Binder mutations against an actinomycete polyketide cyclase/dehydrase

The target is a polyketide cyclase/dehydrase from Actinomycetes.

Target sequence: MAIVARTVQAPPDRVFAVLADGWTYSDWVVGTVHIRDVESSWPAPGSKLHHKAGPWPLSLHDSSTVLACTPDRELRLNAGLWPLGEAIVGIRLEPLNGGSATRVVIEEDFEAGPLRWIRNKVNDLILHRRNVETLRRLADIAERNR

Starting minibinder sequence: GLSPKQTFIVFIQSFWLFEFIMSEIAYKIRYDNPEEYFDSPEERREFLYEEYIKIYRIAFPIFLILFRKLVKILSKIADELENQ

In silico complex, binder last:
Amino acid sequence: MAIVARTVQAPPDRVFAVLADGWTYSDWVVGTVHIRDVESSWPAPGSKLHHKAGPWPLSLHDSSTVLACTPDRELRLNAGLWPLGEAIVGIRLEPLNGGSATRVVIEEDFEAGPLRWIRNKVNDLILHRRNVETLRRLADIAERNR
Amino acid sequence: GLSPKQTFIVFIQSFWLFEFIMSEIAYKIRYDNPEEYFDSPEERREFLYEEYIKIYRIAFPIFLILFRKLVKILSKIADELENQ
């Protein structure tokens, strides 16, 4: 399991508003470059975000599903990561400074599948760097309306 | 040499790194094309994706060439270890 955190200079409800807009995920999630569709109930549990996966020209359709949602506090996803399988991604929002800032924590855990046998220090470093950059991009979006 | 399973693992790790590099390129394209250049967010999303694919079409064959060279190097190392 990989854990990355960042302080975002925006209240939890503003940070969560970005998470709740499925069309933004291509703007802040490293590795997600195109959103095909977002179910209108996103981010309710069971709702899906549809994106493209696989190397061009293999334009495979993949999806991410909400497992749990606590508004302004937590979003948990089962994210498709072709060709590696699926990962459980938890995003927590912890209020700071009386609610004017947010500590955003990403936890990522890979389920059974090929990704389990490639767990090593190099892959962990790559994953860590991916999530650090994802949080930086999320912060940029959330802080723009200050 | 490398077994087919070992080769697949090397490919996944190499592809993961390639995708990180491509994600940095995608982010630069996004930065260079702010929202005010477009009539709608949908128009921007499609434009950003098309620009990304133009670069990807060039970068992916290069990645495959580099991956093939990496496998040859690792195969030589594996063969030398087997000769001990």

All structures and binding effects here are computed, not measured.

The binder's Phe8 grazes the target's Pro114, Ile9 and Ile12 meet target Ile118, and Ser23 hydrogen-bonds to target Gly31 and Arg137. What do F8I, I9W, I12F and S23R together do to affinity? They are predicted to lower it, so the starting design remains the reference, the best design so far. No reliable pose emerges. Larger side chains may crowd the interface, and arginine may repel target Arg137, but no single mutation can be blamed.

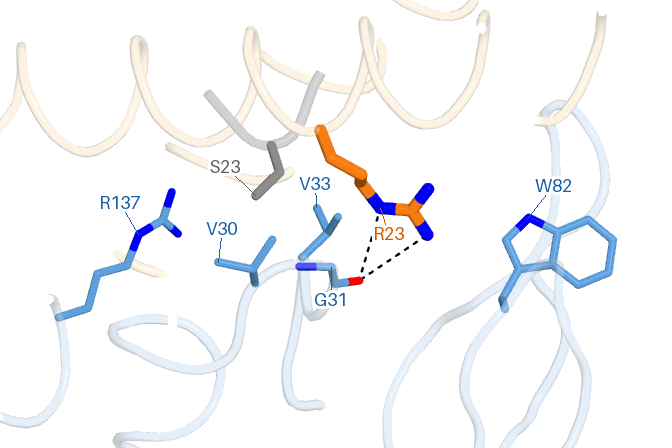
S23R near target Val30, Gly31 and Arg137, with the old side chain gray, the new one orange and target residues blue. The close-ups each come from a single predicted structure, whose polar contacts are dashed; the text counts only contacts that most of the models share.

Suppose I9K and R57A are present, replacing side chains that rest against target Ile118 and Trp56, respectively. Does this candidate become a poorer binder? No, it is predicted to be about as good, and the reference stays. Both replacements keep those partners, suggesting that neither contact demands the original side chain.

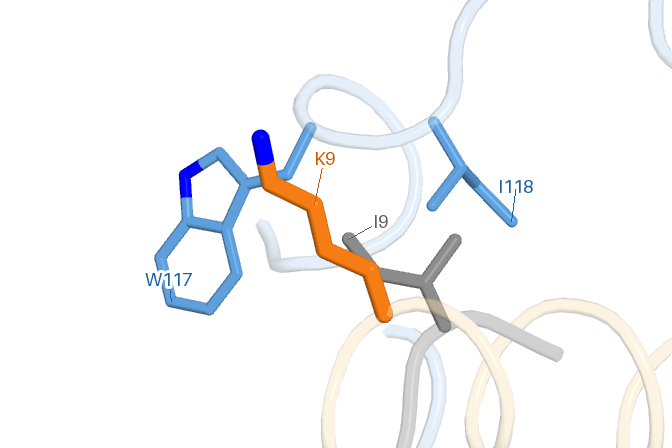
I9K beside target Trp117 and Ile118.

In the binder's first helix, Trp16 lies against target Leu84, Ile126 and Leu127. How does W16N look for binding? Unremarkable: predicted binding is about the same, and the mutation is not kept. Asparagine hydrogen-bonds to target Asn123 and Arg130, which may offset the lost nonpolar contact.

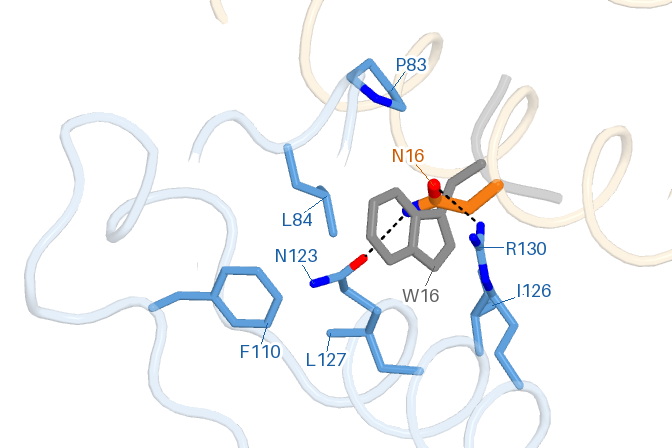
W16N among target Leu84, Asn123, Ile126, Leu127 and Arg130.

Does W16Q, replacing the same tryptophan beside target Leu84, Ile126 and Leu127, make the binder stick better? Yes, predicted binding improves, and this candidate becomes the reference. Glutamine touches target Leu84, Leu115 and Ile126 and hydrogen-bonds to Asn123, while its backbone bonds to target Arg130. One carbon longer than asparagine, it seems able to combine packing with polar contact.

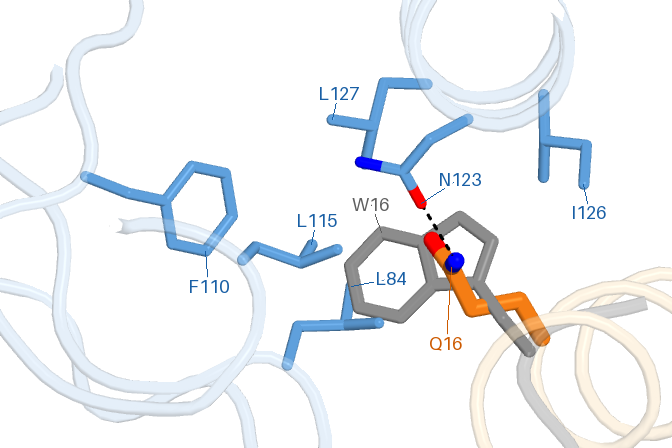
W16Q among target Leu84, Leu115, Asn123 and Ile126.

Binder Ile12 now touches target Pro114 and Ile118. How does I12F alter recognition of the target? Modelled recognition worsens, so isoleucine stays. The ring keeps target Ile118 but trades Pro114 for Leu84, while binder Phe20 and Ser23 lose contacts farther along the helix. The extra bulk may shift how that helix sits.

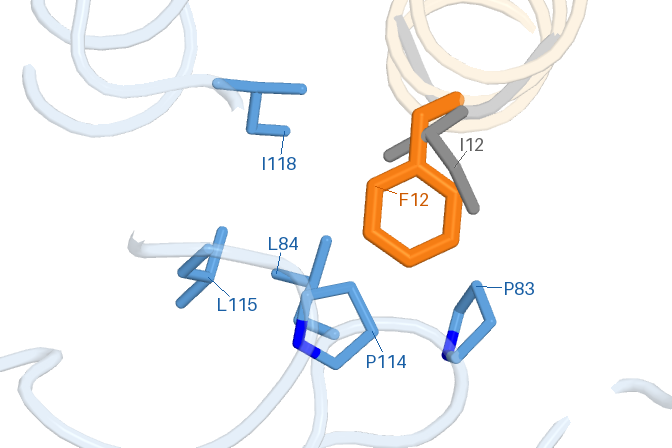
I12F near target Leu84, Pro114 and Ile118.

Binder Tyr27 lies against target Arg137 and hydrogen-bonds to Asp140, while binder Arg30 bonds to target Ser26 and Val33 and forms a salt bridge with Asp27. The binder's loop residues Pro34 and Glu35 have no stable partners. What do Y27W, R30I, P34W and E35Y do to affinity? They lower it in the prediction and are dropped. Binder Trp27 meets target Val33 and binder Tyr35 reaches target Arg144, but the isoleucine makes no lasting contact. Losing the polar links plausibly outweighs these gains.

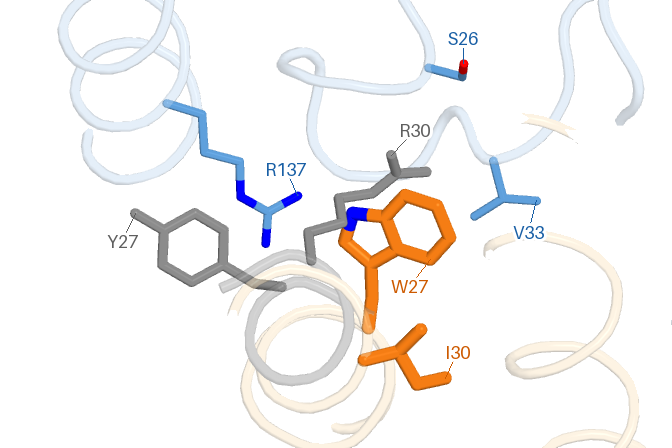
Y27W and R30I near target Ser26, Val33 and Arg137, with the old binder laid onto the new pose.

In the binder's second helix, Tyr49 touches target His34, Lys52 and Pro55 and hydrogen-bonds to that lysine. Suppose Y49T is present. Is the binder poorer? Yes, it is predicted to be, so tyrosine stays. Threonine offers only a hydrogen bond to target His34 and is probably too short to cover this patch.

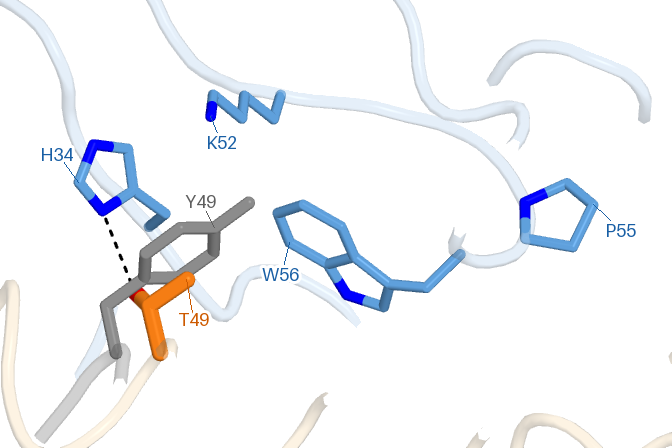
Y49T beside target His34, Lys52 and Pro55.

Binder Glu24 forms a salt bridge with target Arg137 but also sits near the target's negative Glu133. How does E24N look for binding? Promising: predicted binding improves, and E24N joins W16Q in the reference. Asparagine hydrogen-bonds to target Arg137, so the neutral amide likely removes a repulsion while keeping a useful partner.

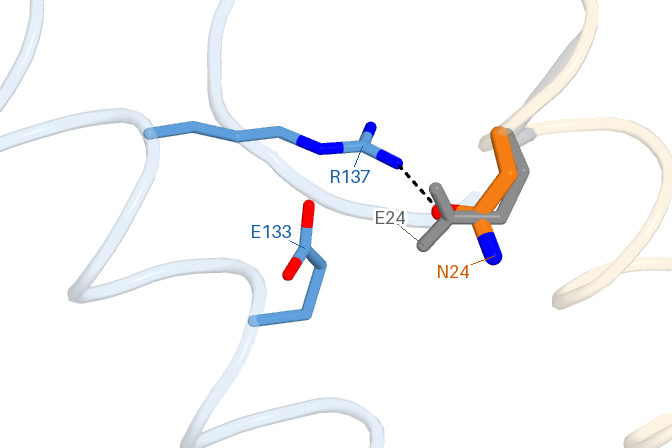
E24N beside target Glu133 and Arg137.

Binder Gln16 contacts target Leu84, Ile126 and Leu127, and its backbone bonds to target Arg130. Does Q16R make the binder stick better? No, predicted binding gets worse, and the reference stands. The backbone bond survives, but the nonpolar contacts disappear and a positive charge now sits beside target Arg130. Both effects probably hurt, despite a new salt bridge from binder Glu19 to that target arginine.

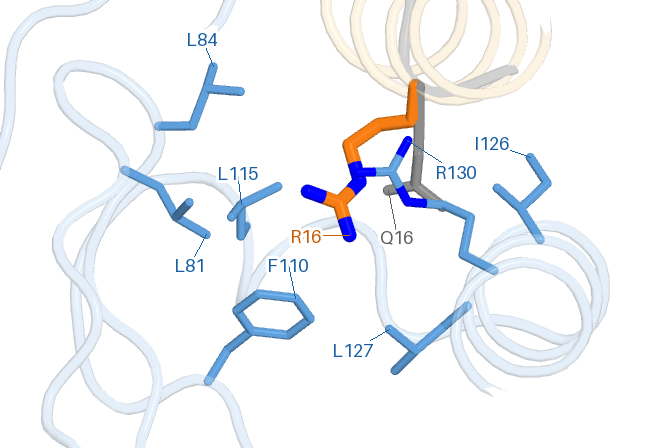
Q16R among target Leu84, Ile126, Leu127 and Arg130.

Binder Gln16 still occupies that nonpolar patch, while binder Tyr31 only brushes target Arg144. How do Q16L and Y31Q alter recognition? It is essentially unchanged in the model, and the pair is set aside. Leucine nestles against target Leu84, Ile126, Leu127 and Arg130, and binder Gln31 stays peripheral. Hydrophobic contact may compensate for the missing backbone bond.

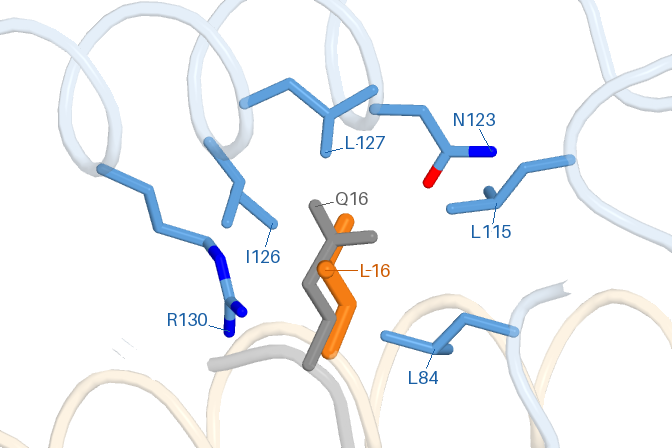
Q16L among target Leu84, Ile126, Leu127 and Arg130.

Binder Ile12 meets target Pro114, Leu115 and Ile118, and binder Tyr27 engages target Arg137 and Asp140. The binder's Arg45 and Arg57 lean on target Trp23 and Trp56, respectively. What do I12V, Y27W, R45H and R57L do to affinity? They lower predicted affinity sharply, and none is kept. The candidate cannot be placed reliably, so its contacts offer no explanation. Both candidates containing Y27W fare worse, but neither isolates it.

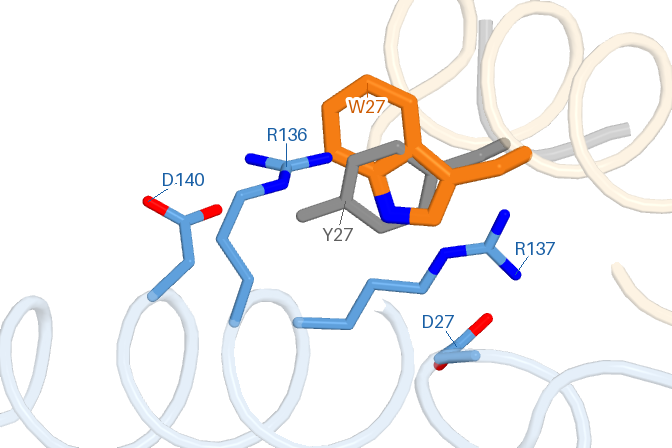
Y27W near target Asp27, Arg136, Arg137 and Asp140.

Binder Gln13 hydrogen-bonds to target Asn120, and binder Tyr31 skims target Arg144. The binder's Ile53 and Tyr56 touch target Trp56, with the tyrosine also meeting Pro55. Suppose Q13D, Y31Q, I53L and Y56S are present. Is the binder poorer? No, it is predicted to be better, and all four enter the reference. Aspartate hydrogen-bonds to target Asn120 and Asn123, while serine keeps the tyrosine's partners and bonds to the backbone of target Trp56. Binder Gln31 and Leu53 make only glancing contact. The added hydrogen bonds may explain the gain, although the credit belongs to the set.

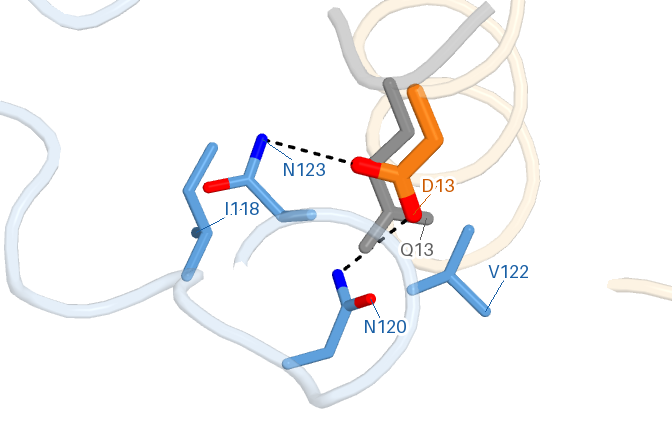
Q13D beside target Asn120, Val122 and Asn123.

Binder Arg57 rests against target Trp56. How does R57I look for binding? Unremarkable, with predicted binding about level, so arginine stays. Isoleucine touches the same ring, as alanine does, suggesting that this contact needs no positive charge.

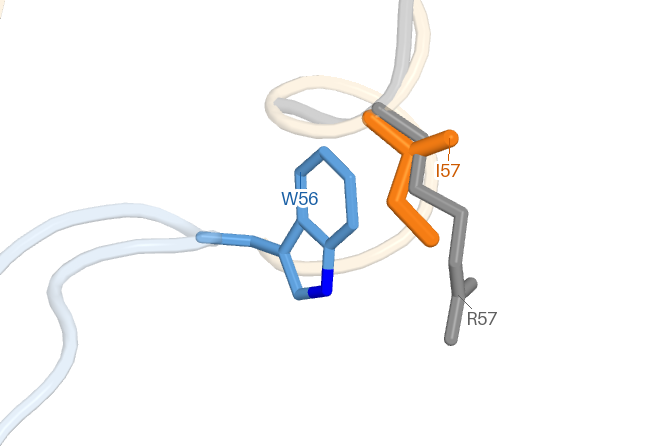
R57I beside target Trp56.

Binder Tyr52 covers target Val33, Gly54 and Pro55. Does Y52F make the binder stick better? No, computed binding stays roughly where it is, and the reference holds. Phenylalanine keeps the same partners, so the ring appears to do the work without the hydroxyl.

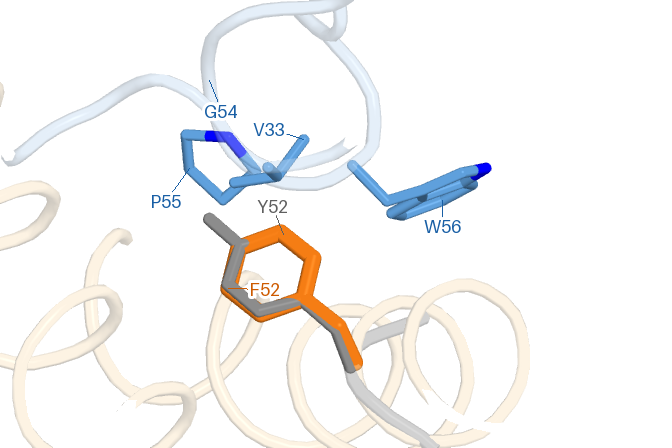
Y52F against target Val33, Gly54 and Pro55.

Binder Phe15 contacts target Pro55, Leu58 and Trp82, while binder Tyr49 spans target Val33, His34 and Lys52 and bonds to Ser59. The binder's Glu46 and Leu53 graze target His34 and Trp56, respectively. How do F15Y, E46D, Y49Q and L53V alter recognition? Predicted recognition worsens, and the set is dropped. Binder Tyr15 gains a bond to the backbone of target Pro55, and valine meets target Trp56, but glutamine reaches only target His34 and aspartate has no stable partner. Binder Ser56 also loses its hydrogen bond. Reduced coverage at position 49 may contribute, as with Y49T.

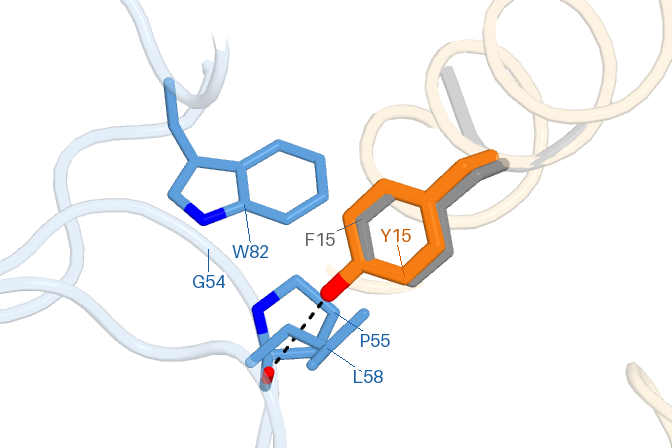
F15Y near target Pro55, Leu58 and Trp82.

Binder Gln16 now hydrogen-bonds to target Asn123. Binder Glu19 touches target Gly54 and Pro55, bonds to that glycine's backbone and forms a salt bridge with target Arg130. What do Q16L and E19D do to affinity? They raise predicted affinity, and both enter the reference. Leucine contacts target Leu127 and bonds through its backbone to target Arg130, while aspartate keeps the salt bridge. Since Q16L is neutral alongside Y31Q in an earlier candidate, the gain may depend on the shorter acid or the changed surroundings.

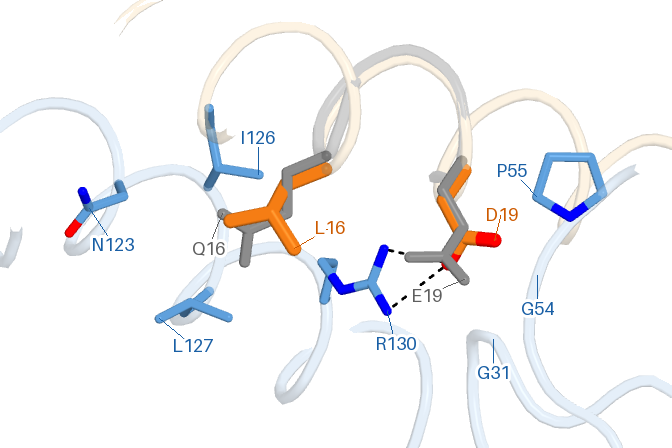
Q16L and E19D near target Gly54, Asn123, Leu127 and Arg130.

Binder Asp13 bonds to target Asn120 and Asn123, and binder Tyr49 still engages target Val33, His34, Lys52 and Ser59. Suppose D13T and Y49L are present. Is the binder poorer? No, it is expected to be about as good, and the reference is retained. Threonine keeps the bond to target Asn123, and leucine covers target His34 and Lys52. Leucine may preserve enough of the packing that threonine and glutamine lose at position 49.

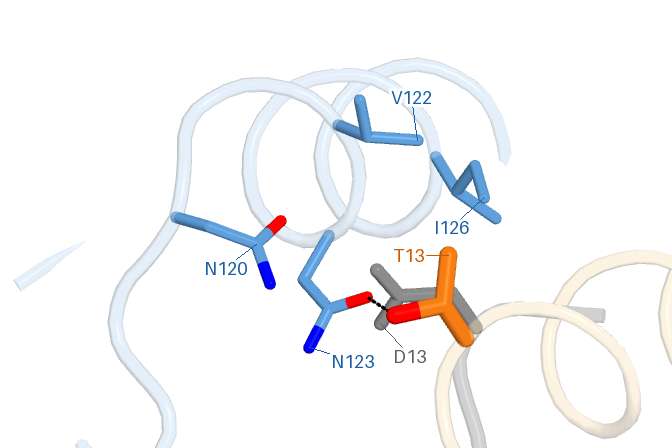
D13T beside target Asn120, Val122 and Asn123.

Binder Phe8 touches target Pro114, and binder Arg30 forms a salt bridge with target Asp27. How do F8H and R30A look for binding? Unremarkable: predicted binding is about the same, and neither is kept. Neither replacement holds a lasting contact, suggesting that these outlying interactions contribute little here.

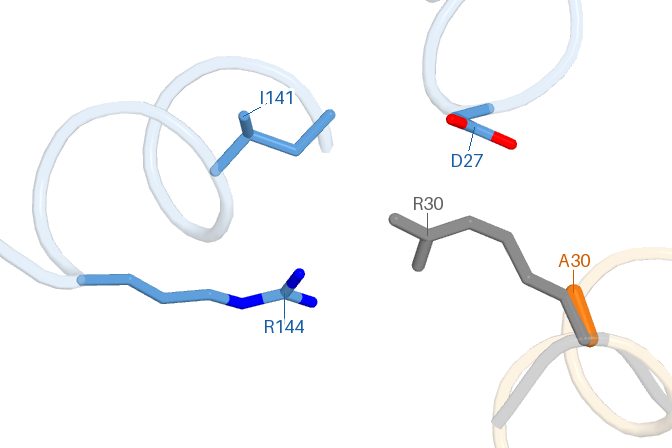
R30A near target Asp27, Ile141 and Arg144.

The best design overall carries Q13D, W16L, E19D, E24N, Y31Q, I53L and Y56S. It is predicted to bind far better than the start, with a confidently modelled interface.

Final sequence: GLSPKQTFIVFIDSFLLFDFIMSNIAYKIRQDNPEEYFDSPEERREFLYEEYLKISRIAFPIFLILFRKLVKILSKIADELENQ

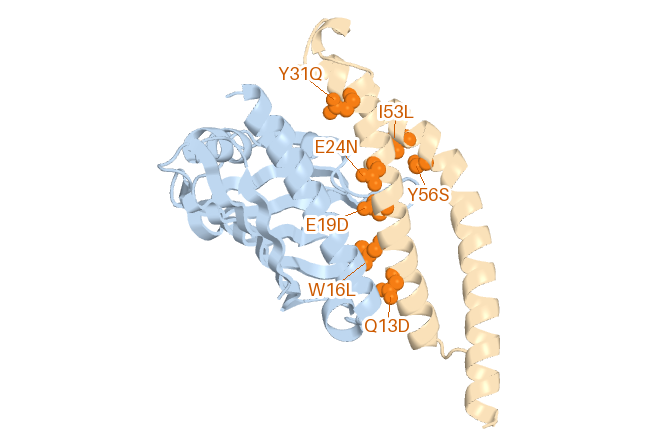
The whole final complex, with the target pale blue, the binder pale orange and side chains that differ from the start as orange spheres.

The predictions favor a first helix that mixes nonpolar contacts with compact polar groups. In the best design, binder Ile12, Phe15, Leu16 and Phe20 meet target Ile118, Pro55, Leu127 and Val30, respectively, and glutamine also suits position 16 in earlier candidates. The favored polar set is a short hydrogen-bonding residue at 13 for target Asn123, an acid at 19 for target Arg130, and binder Ser23, Asn24 and Tyr27 around target Arg137.

On the second helix, the predictions favor tyrosine or leucine at 49 over target His34 and Lys52, accept either tyrosine or phenylalanine at 52, and support serine at 56, though only as part of a group of mutations. Binder positions 8, 9, 30 and 57 appear more forgiving. The changes to avoid are a bulky ring at 12, arginine at 16, a negative charge at 24, a small or polar replacement for the ring at 49 and, less certainly, arginine at 23 or tryptophan at 27.